# Editing a minibinder against a bacterial PCRF domain-containing protein

The starting design was a 73-residue minibinder against a bacterial PCRF domain-containing protein.

Target sequence: MSVQMVIELREKQGAQPILQAIESYKARLRASIERTQRRLAQFEQRYGVDTAHFLQEMAAEDLEGGDLEYVEWAGEAKLLEGLEAELMELEHARYQLP

Starting design: PDDEDDEDEIFRLVAFFDSPRAKAIAKALAKVIVEAPREDGSDGEVVIRISDDDGPFREVIVIDNVKRITIDS

Co-folded model of the target and the binder:
């Protein structure tokens, strides 16, 4: 599926703040990804399994923190998946001026 | 077609996305662009047009009524 996005500006210098905003957004995504990865690594180290194993094989009763810990771990995993997908799309986007 | 018309020419920044998530990403990016801070009271008119595989410029998708950004200072 191909999508074209055209941003129309009255002044050429208006493009620079837009490009800066895009790069700042990508930087925030990268920081969030790193933070989320560290939180997942803490869970994985605590239980000795990777997150994929946790999602497929474990239940809240297998965790010392019960339901709350399960939701936290699963939530971080879901967040990471979304963040990585969004950053990948933004990094593959091409920008050109006419 | 003199200086006034030429100086009022619209500048275009074009982005292309080619994936199953292309439309969602374009919408998210448009929100980032709309919410981008401006430094002064310049006329920050920004028009964002999003089109799919039906062809460029066949339709304009206005995301959440965002067509222009005006910054008061």
């Amino acid at each position: 599926m191909s999508v074209q996005m055209v941003i129309e500006l009255r002044e050429k210098q208006g493009a620079q703040p837009i490009l800066q905003a895009i790069e700042s957004y990508k930087a925030r995504l990268r920081a969030s990804i790193e933070r989320t990865q560290r939180r997942l690594a803490q869970f994985e180290q605590r239980y000795g399994v990777d997150t994929a194993h946790f999602l497929q094989e474990m239940a809240a009763e297998d965790l010392e923190g019960g339901d709350l810990e399960y939701v936290e771990w699963a939530g971080e995993a879901k967040l990471l998946e979304g963040l990585e997908a969004e950053l990948m799309e933004l990094e593959h986007a091409r920008y050109q001026l006419p | 077609p003199d200086d006034e018309d030429d100086e009022d020419e619209i500048f275009r920044l074009v982005a292309f996305f080619d994936s199953p998530r292309a439309k969602a990403i374009a919408k998210a990016l448009a929100k980032v662009i709309v919410e981008a801070p401006r430094e002064d009271g310049s006329d920050g008119e920004v028009v964002i047009r999003i089109s799919d595989d039906d062809g460029p410029f066949r339709e304009v998708i206005v995301i959440d009524n965002v067509k222009r950004i005006t910054i008061d200072s």

The binder held the target's N-terminal strand, roughly M1 to L9, between two strands of its own. Its first strand, F11 to S19, paired with one edge and also reached the target's C-terminal R94 and Q96, while its second, V46 to S51, paired with the other edge. The binder's helix laid I25, L29, V32 and I33 against a largely hydrophobic target surface that included M5, I18, I22, Y25 and L90.

All the structures and changes in binding described here were computed, and none was checked by experiment. Each mutant was made from the best design so far, called the baseline, and compared with it.

## 1. F16N

The F16N mutant scored above the starting design and became the baseline. In the first strand, the phenylalanine had rested against target Q4, and the asparagine hydrogen-bonded to it, so a polar partner probably suited that glutamine better. Next door, binder F17 shifted from target M5 toward E89 and L90.

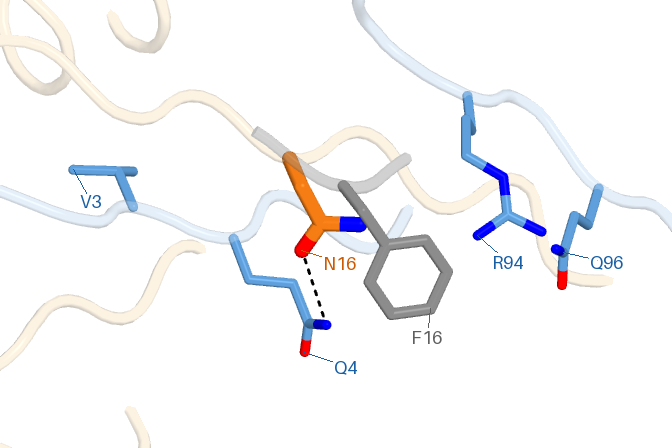
F16N near target Q4, R94 and Q96, with the old side chain gray, the new one orange and target residues blue, as in the other close-ups. In every panel, a dashed line is a polar contact in that particular model; only those that persist from model to model count as bonds in the text.

## 2. A15I

A15I scored far above the baseline and was carried forward. This first-strand position kept its backbone bond to target M5 and its contact with Y95, but the isoleucine also packed against M5. It likely filled hydrophobic space that alanine had left empty, using a β-branched side chain well suited to a strand. Binder F11 and L13 also picked up target P98.

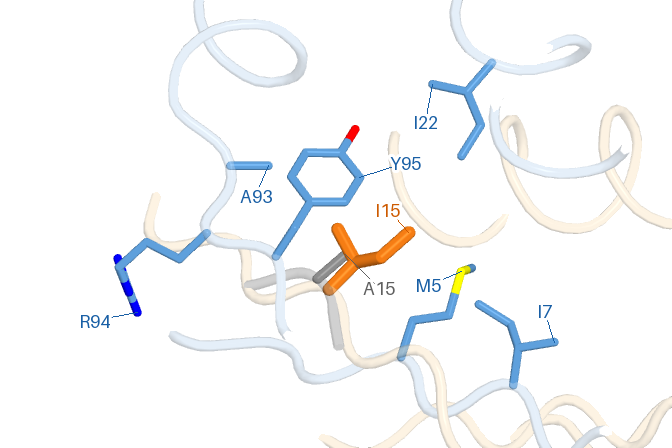
A15I among target M5, I7, I22 and Y95.

## 3. D53G

With D53G the design scored below the baseline, and the edit was dropped. The aspartate, in the loop after the second strand, had made a backbone hydrogen bond with target S2, which the glycine hardly reached. Glycine can make the same bond, so its greater flexibility may have been the problem.

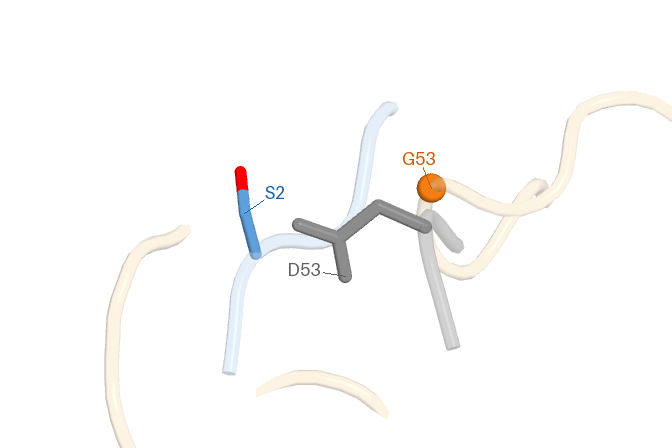
D53G beside target S2.

## 4. L13I/R21S/I50L/V62L

The L13I/R21S/I50L/V62L mutant scored above the baseline and replaced it. In the first strand, I13 kept the leucine's backbone pairing with target I7 and most of its packing, giving up L97 while gaining L9 and A15. Just before the helix, S21 hydrogen-bonded to target E89, where the arginine had lain against A85. Binder L50 packed on target M5 as the isoleucine had, and position 62 made no lasting target contact in either form. The repacking at 13 and the new bond at 21 were both plausible contributors, but no edit was tested alone.

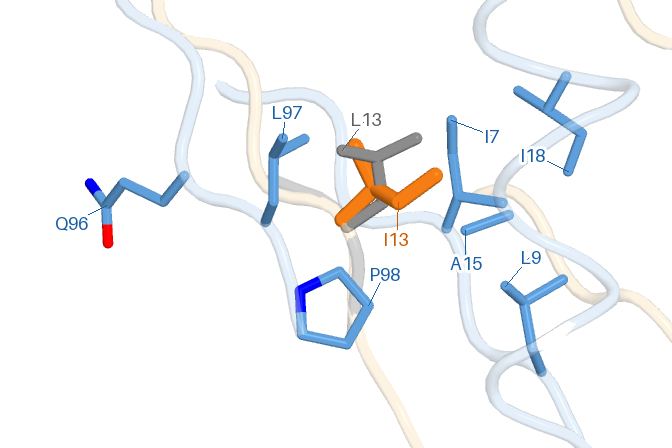
L13I with target I7, L9, A15, I18, L97 and P98.

## 5. A36D

A36D scored level with the baseline and was not kept. In the loop after the helix, the alanine had only grazed target A21, and the aspartate packed against it. A methyl group offers a carboxylate little, which may be why the closer contact brought no benefit.

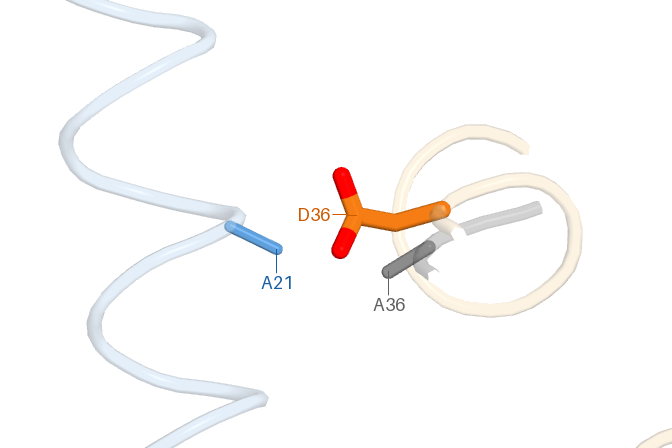
A36D next to target A21.

## 6. F11V

The F11V mutant scored about the same as the baseline, so F11 stayed. At the start of the first strand, valine preserved the backbone bond to target L9 and the contacts with E11, K12 and P98, and traded packing on R10 for packing on L9. The aromatic ring appeared dispensable here.

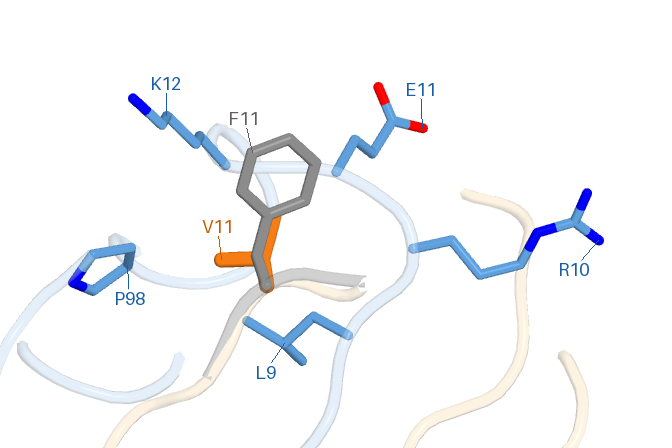
F11V with target L9, R10, E11, K12 and P98.

## 7. A26W

A26W scored far below the baseline and was discarded. The helix alanine had been only just within reach of target V3 and M5, and the tryptophan packed against both. Meanwhile binder S19 lost its backbone bond to target M1, and binder I48 lost target I7. The indole was probably too large for the space between the helix and the paired strands, making its contacts at the expense of the surrounding fit.

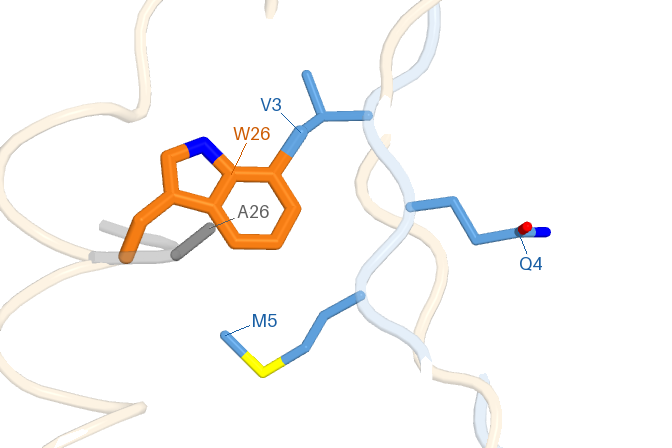
A26W against target V3, Q4 and M5.

## 8. E45S

E45S scored on a par with the baseline and was set aside. This loop glutamate had formed a salt bridge with target R10 in the starting design, but in the baseline it merely brushed E8, L9 and R10, as did the serine. There was apparently little left to lose by removing its charge.

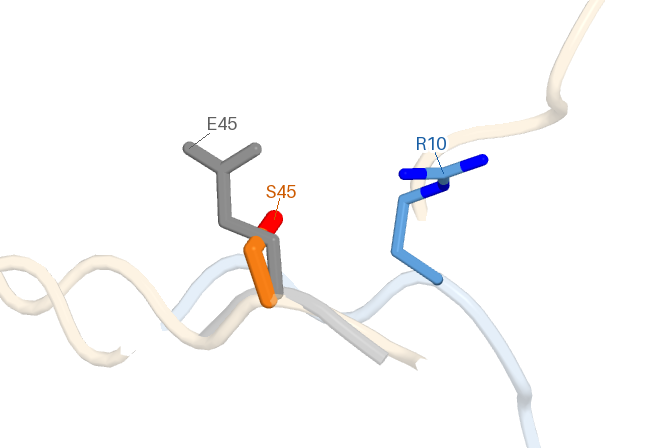
E45S near target R10.

## 9. D52L

The D52L mutant scored below the baseline and went no further. Just past the second strand, the aspartate had made only glancing contact with target S2 and V3. The leucine packed on V3, but binder F57 lost its own contact with that valine, and the salt bridge from binder R12 to target E8 disappeared. The leucine may have displaced an existing partner, or the loop may have preferred aspartate, which often stabilizes turns.

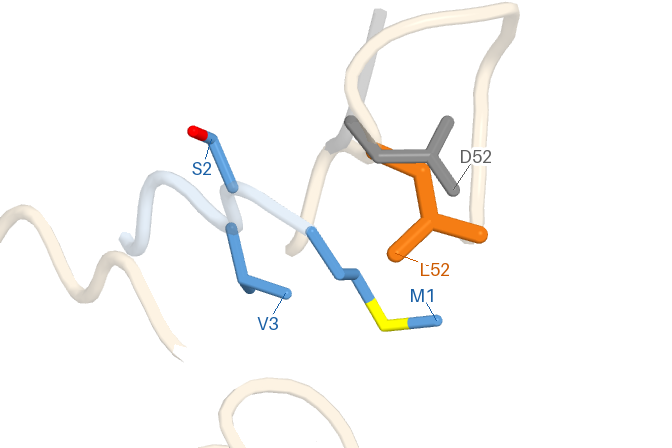
D52L beside target M1, S2 and V3.

## 10. L29R

L29R scored far below the baseline, which stood unchanged. From the middle of the helix, the leucine had packed against target M5, I22 and L90, whereas the arginine found no stable target contact. Binder I33 also lost target I22, and binder S19 lost its backbone bond to target M1. A charged group would be costly to bury in this hydrophobic patch, and it seemed to unsettle the helix's seating.

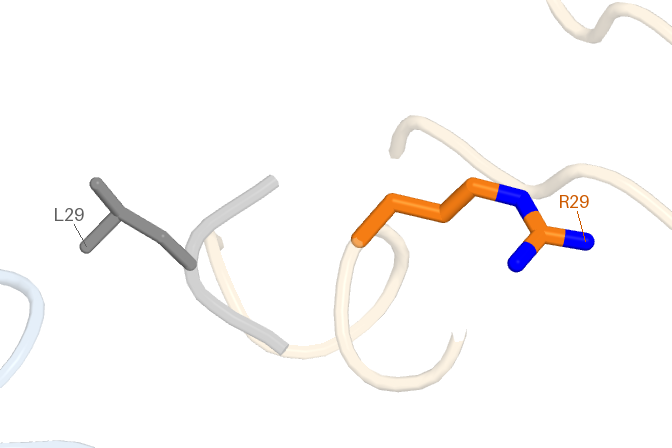
L29R, with the old binder laid onto the new pose and no target residue close enough to draw.

## 11. F57G

With F57G the mutant scored below the baseline, and the phenylalanine was retained. Its ring had reached from the third strand to target V3, and glycine left nothing to make that contact. Binder D53 formed a backbone bond with target S2, but this did not make up the difference. Lost cover over V3 and a looser binder strand could both have contributed.

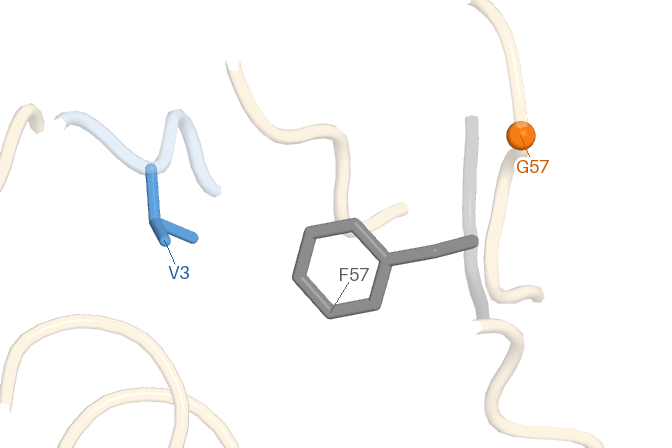
F57G near target V3.

## 12. V32I

V32I scored much like the baseline and was not adopted. Both side chains packed from the binder's helix against target Y25. The extra carbon found no new partner, suggesting that valine already supplied what this site could use.

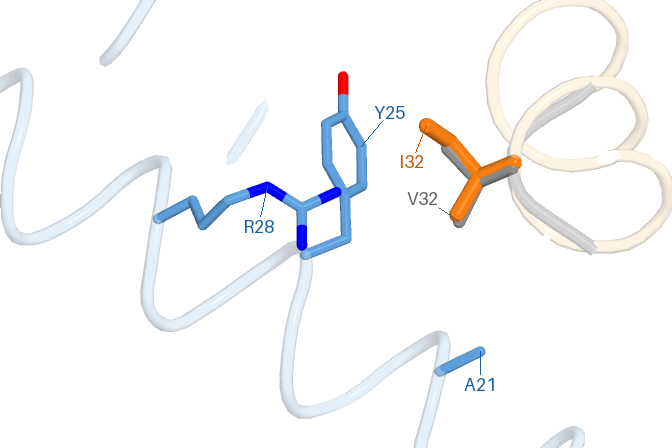
V32I with target A21, Y25 and R28.

## 13. R12M

The R12M mutant scored even with the baseline, so the arginine remained. In the first strand, R12 had packed on target V6 and formed a salt bridge with E8, and methionine simply packed on both. The salt bridge therefore seemed to add little to predicted binding, or the extra packing made up for it.

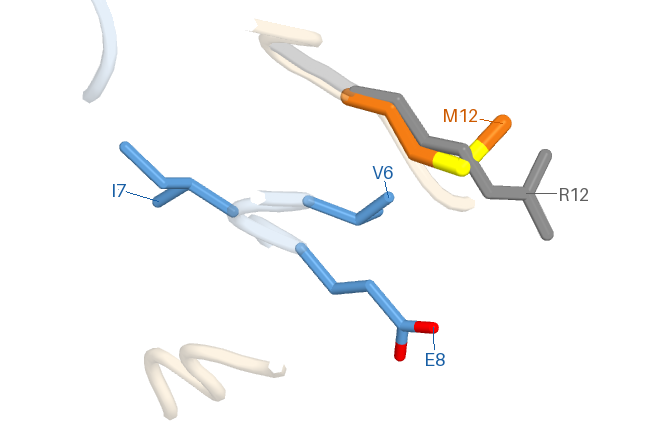
R12M over target V6, I7 and E8.

## 14. F17Y

F17Y scored far below the baseline and was rejected. The tyrosine kept this first-strand position's backbone bond to target V3 and its packing on A93, and added packing on V3. Binder R12 lost its salt bridge to target E8, but R12M had tolerated that, so the contacts did not explain the drop. One possibility was that the hydroxyl sat in a mostly nonpolar site without a hydrogen-bond partner.

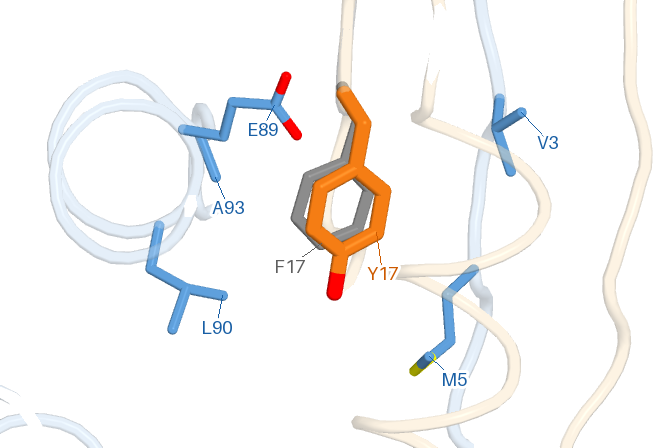
F17Y among target V3, M5, E89, L90 and A93.

## 15. F11L/I15M/D18N/R49M

The F11L/I15M/D18N/R49M mutant scored far below the baseline, and none of its edits was kept. Binder L11 held its backbone bond to target L9 but lost R10 and E11. Binder M15 still packed on target M5, yet exchanged Y95 for I22, and neighbouring V14 lost its backbone bond to target Q96. Binder N18 gave up the aspartate's bond to target S2 for one to E89, and M49, in the second strand, lacked the salt bridge to target E8.

Given the earlier gain from A15I, a poorer fit at 15 and a looser hold on the target's C-terminal strand were reasonable suspects, though the effects could not be separated.

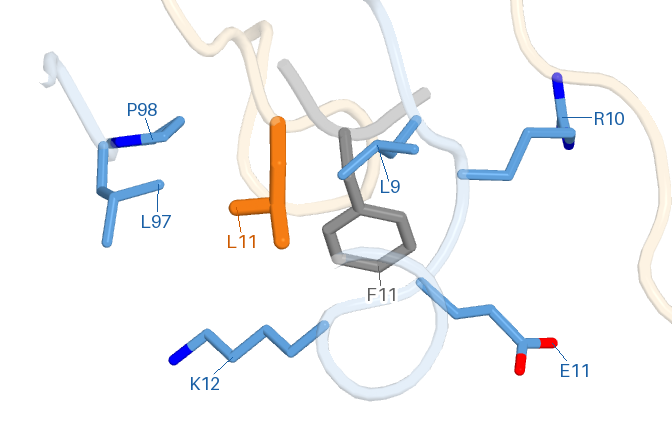
F11L with target L9, R10, E11, K12, L97 and P98.

## 16. F17Y/S19N/I33Y/E45Y

F17Y/S19N/I33Y/E45Y scored far below the baseline and was abandoned. Its pose was too uncertain for new contacts to be read. In the baseline, binder F17 had packed on target A93, S19 had bonded to M1 and E89, and I33 had packed on M5, I18 and I22, while E45 was peripheral. F17Y had already done badly alone and might have been enough, although a tyrosine at 33 could also have crowded the hydrophobic patch.

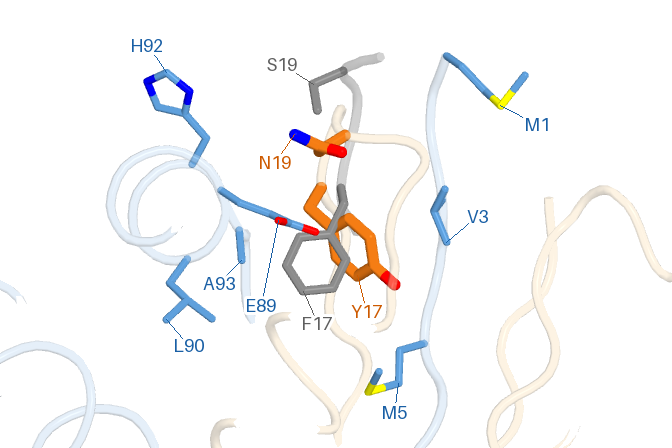
F17Y and S19N with target M1, V3, M5, E89, L90 and A93.

## 17. I10V/R12D/A26V/R49S

The I10V/R12D/A26V/R49S mutant scored about level with the baseline, which was retained. Binder V10, in the loop before the first strand, lost contact with target E8. Both arginine salt bridges to E8 went too, and binder D12 put a like charge beside it, though S49 kept the backbone bond to target V6. In the helix, V26 packed on target V3, suggesting room for a modest side chain where tryptophan had fared badly.

Charge pairing with target E8 again looked dispensable, although gains such as a new salt bridge from binder D18 to target R94 may have masked a cost. The backbone bond from binder S19 to target M1 was also lost, so its absence alone was unlikely to explain A26W or L29R.

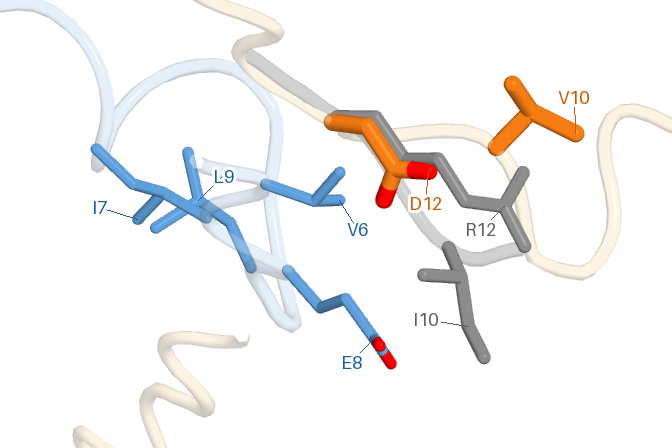
R12D and I10V near target V6, I7, E8 and L9.

## 18. S19G/V32P/I33L/V46A

S19G/V32P/I33L/V46A scored far below the baseline and was not carried forward. Binder G19 kept the backbone bond to target M1 but lost the serine's bond to E89. In the helix, P32 no longer held target Y25, and L33 kept I18 while losing M5 and I22. In the second strand, A46 fell short of packing on target L9. The mutant had shed hydrophobic contacts across the interface, and proline may have distorted the helix, but no single edit could be blamed.

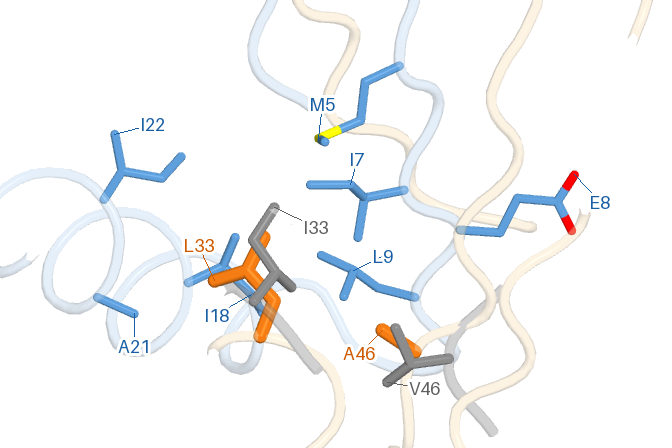
I33L and V46A with target M5, I7, L9, I18, A21 and I22.

## The final design

The best design was the fourth mutant, carrying L13I/A15I/F16N/R21S/I50L/V62L. It scored far above the start, and its interface was predicted with confidence.

Final design: PDDEDDEDEIFRIVINFDSPSAKAIAKALAKVIVEAPREDGSDGEVVIRLSDDDGPFREVILIDNVKRITIDS

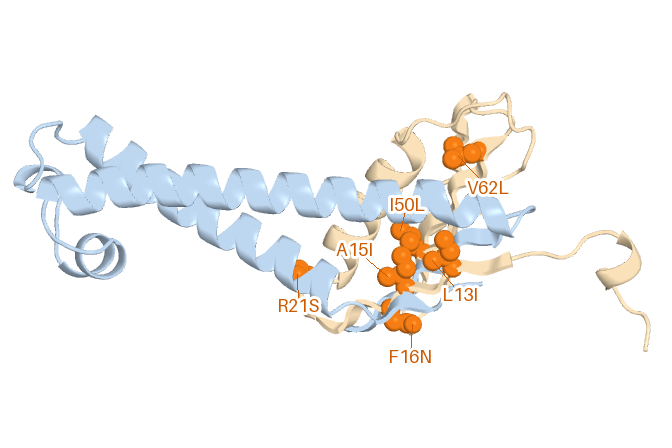
The whole final complex, with the target pale blue, the binder pale orange and side chains that differ from the start as orange spheres.

## What the target wanted from a binder

The predictions favored backbone pairing along both edges of the target's N-terminal strand, backed by closely fitted hydrophobic side chains. The clearest gain came from isoleucine at binder position 15, against target M5 and Y95. Binder L29 over target M5, I22 and L90, phenylalanine at 17 by target A93, and F57 on target V3 were each worth keeping. Aliphatic residues at binder 13, 25, 32, 33, 46, 48 and 50 completed the packing, though most were never tested alone.

Among polar residues, the predictions favored asparagine at binder 16, facing target Q4, and the aspartates at 52 and 53. Serines at binder 19 and 21 bonded to target E89, but their separate worth was not established. Binder positions 11, 12, 36 and 45 each tolerated a substitution, and salt bridges to target E8 seemed optional.

The things to avoid were a charge at binder 29, a bulky ring at 26, a hydroxyl on the ring at 17, leucine at 52 and glycine at 53 or 57. Added contact did not reliably improve predicted binding, and it seemed to help only when the side chain matched both the space and the chemistry available.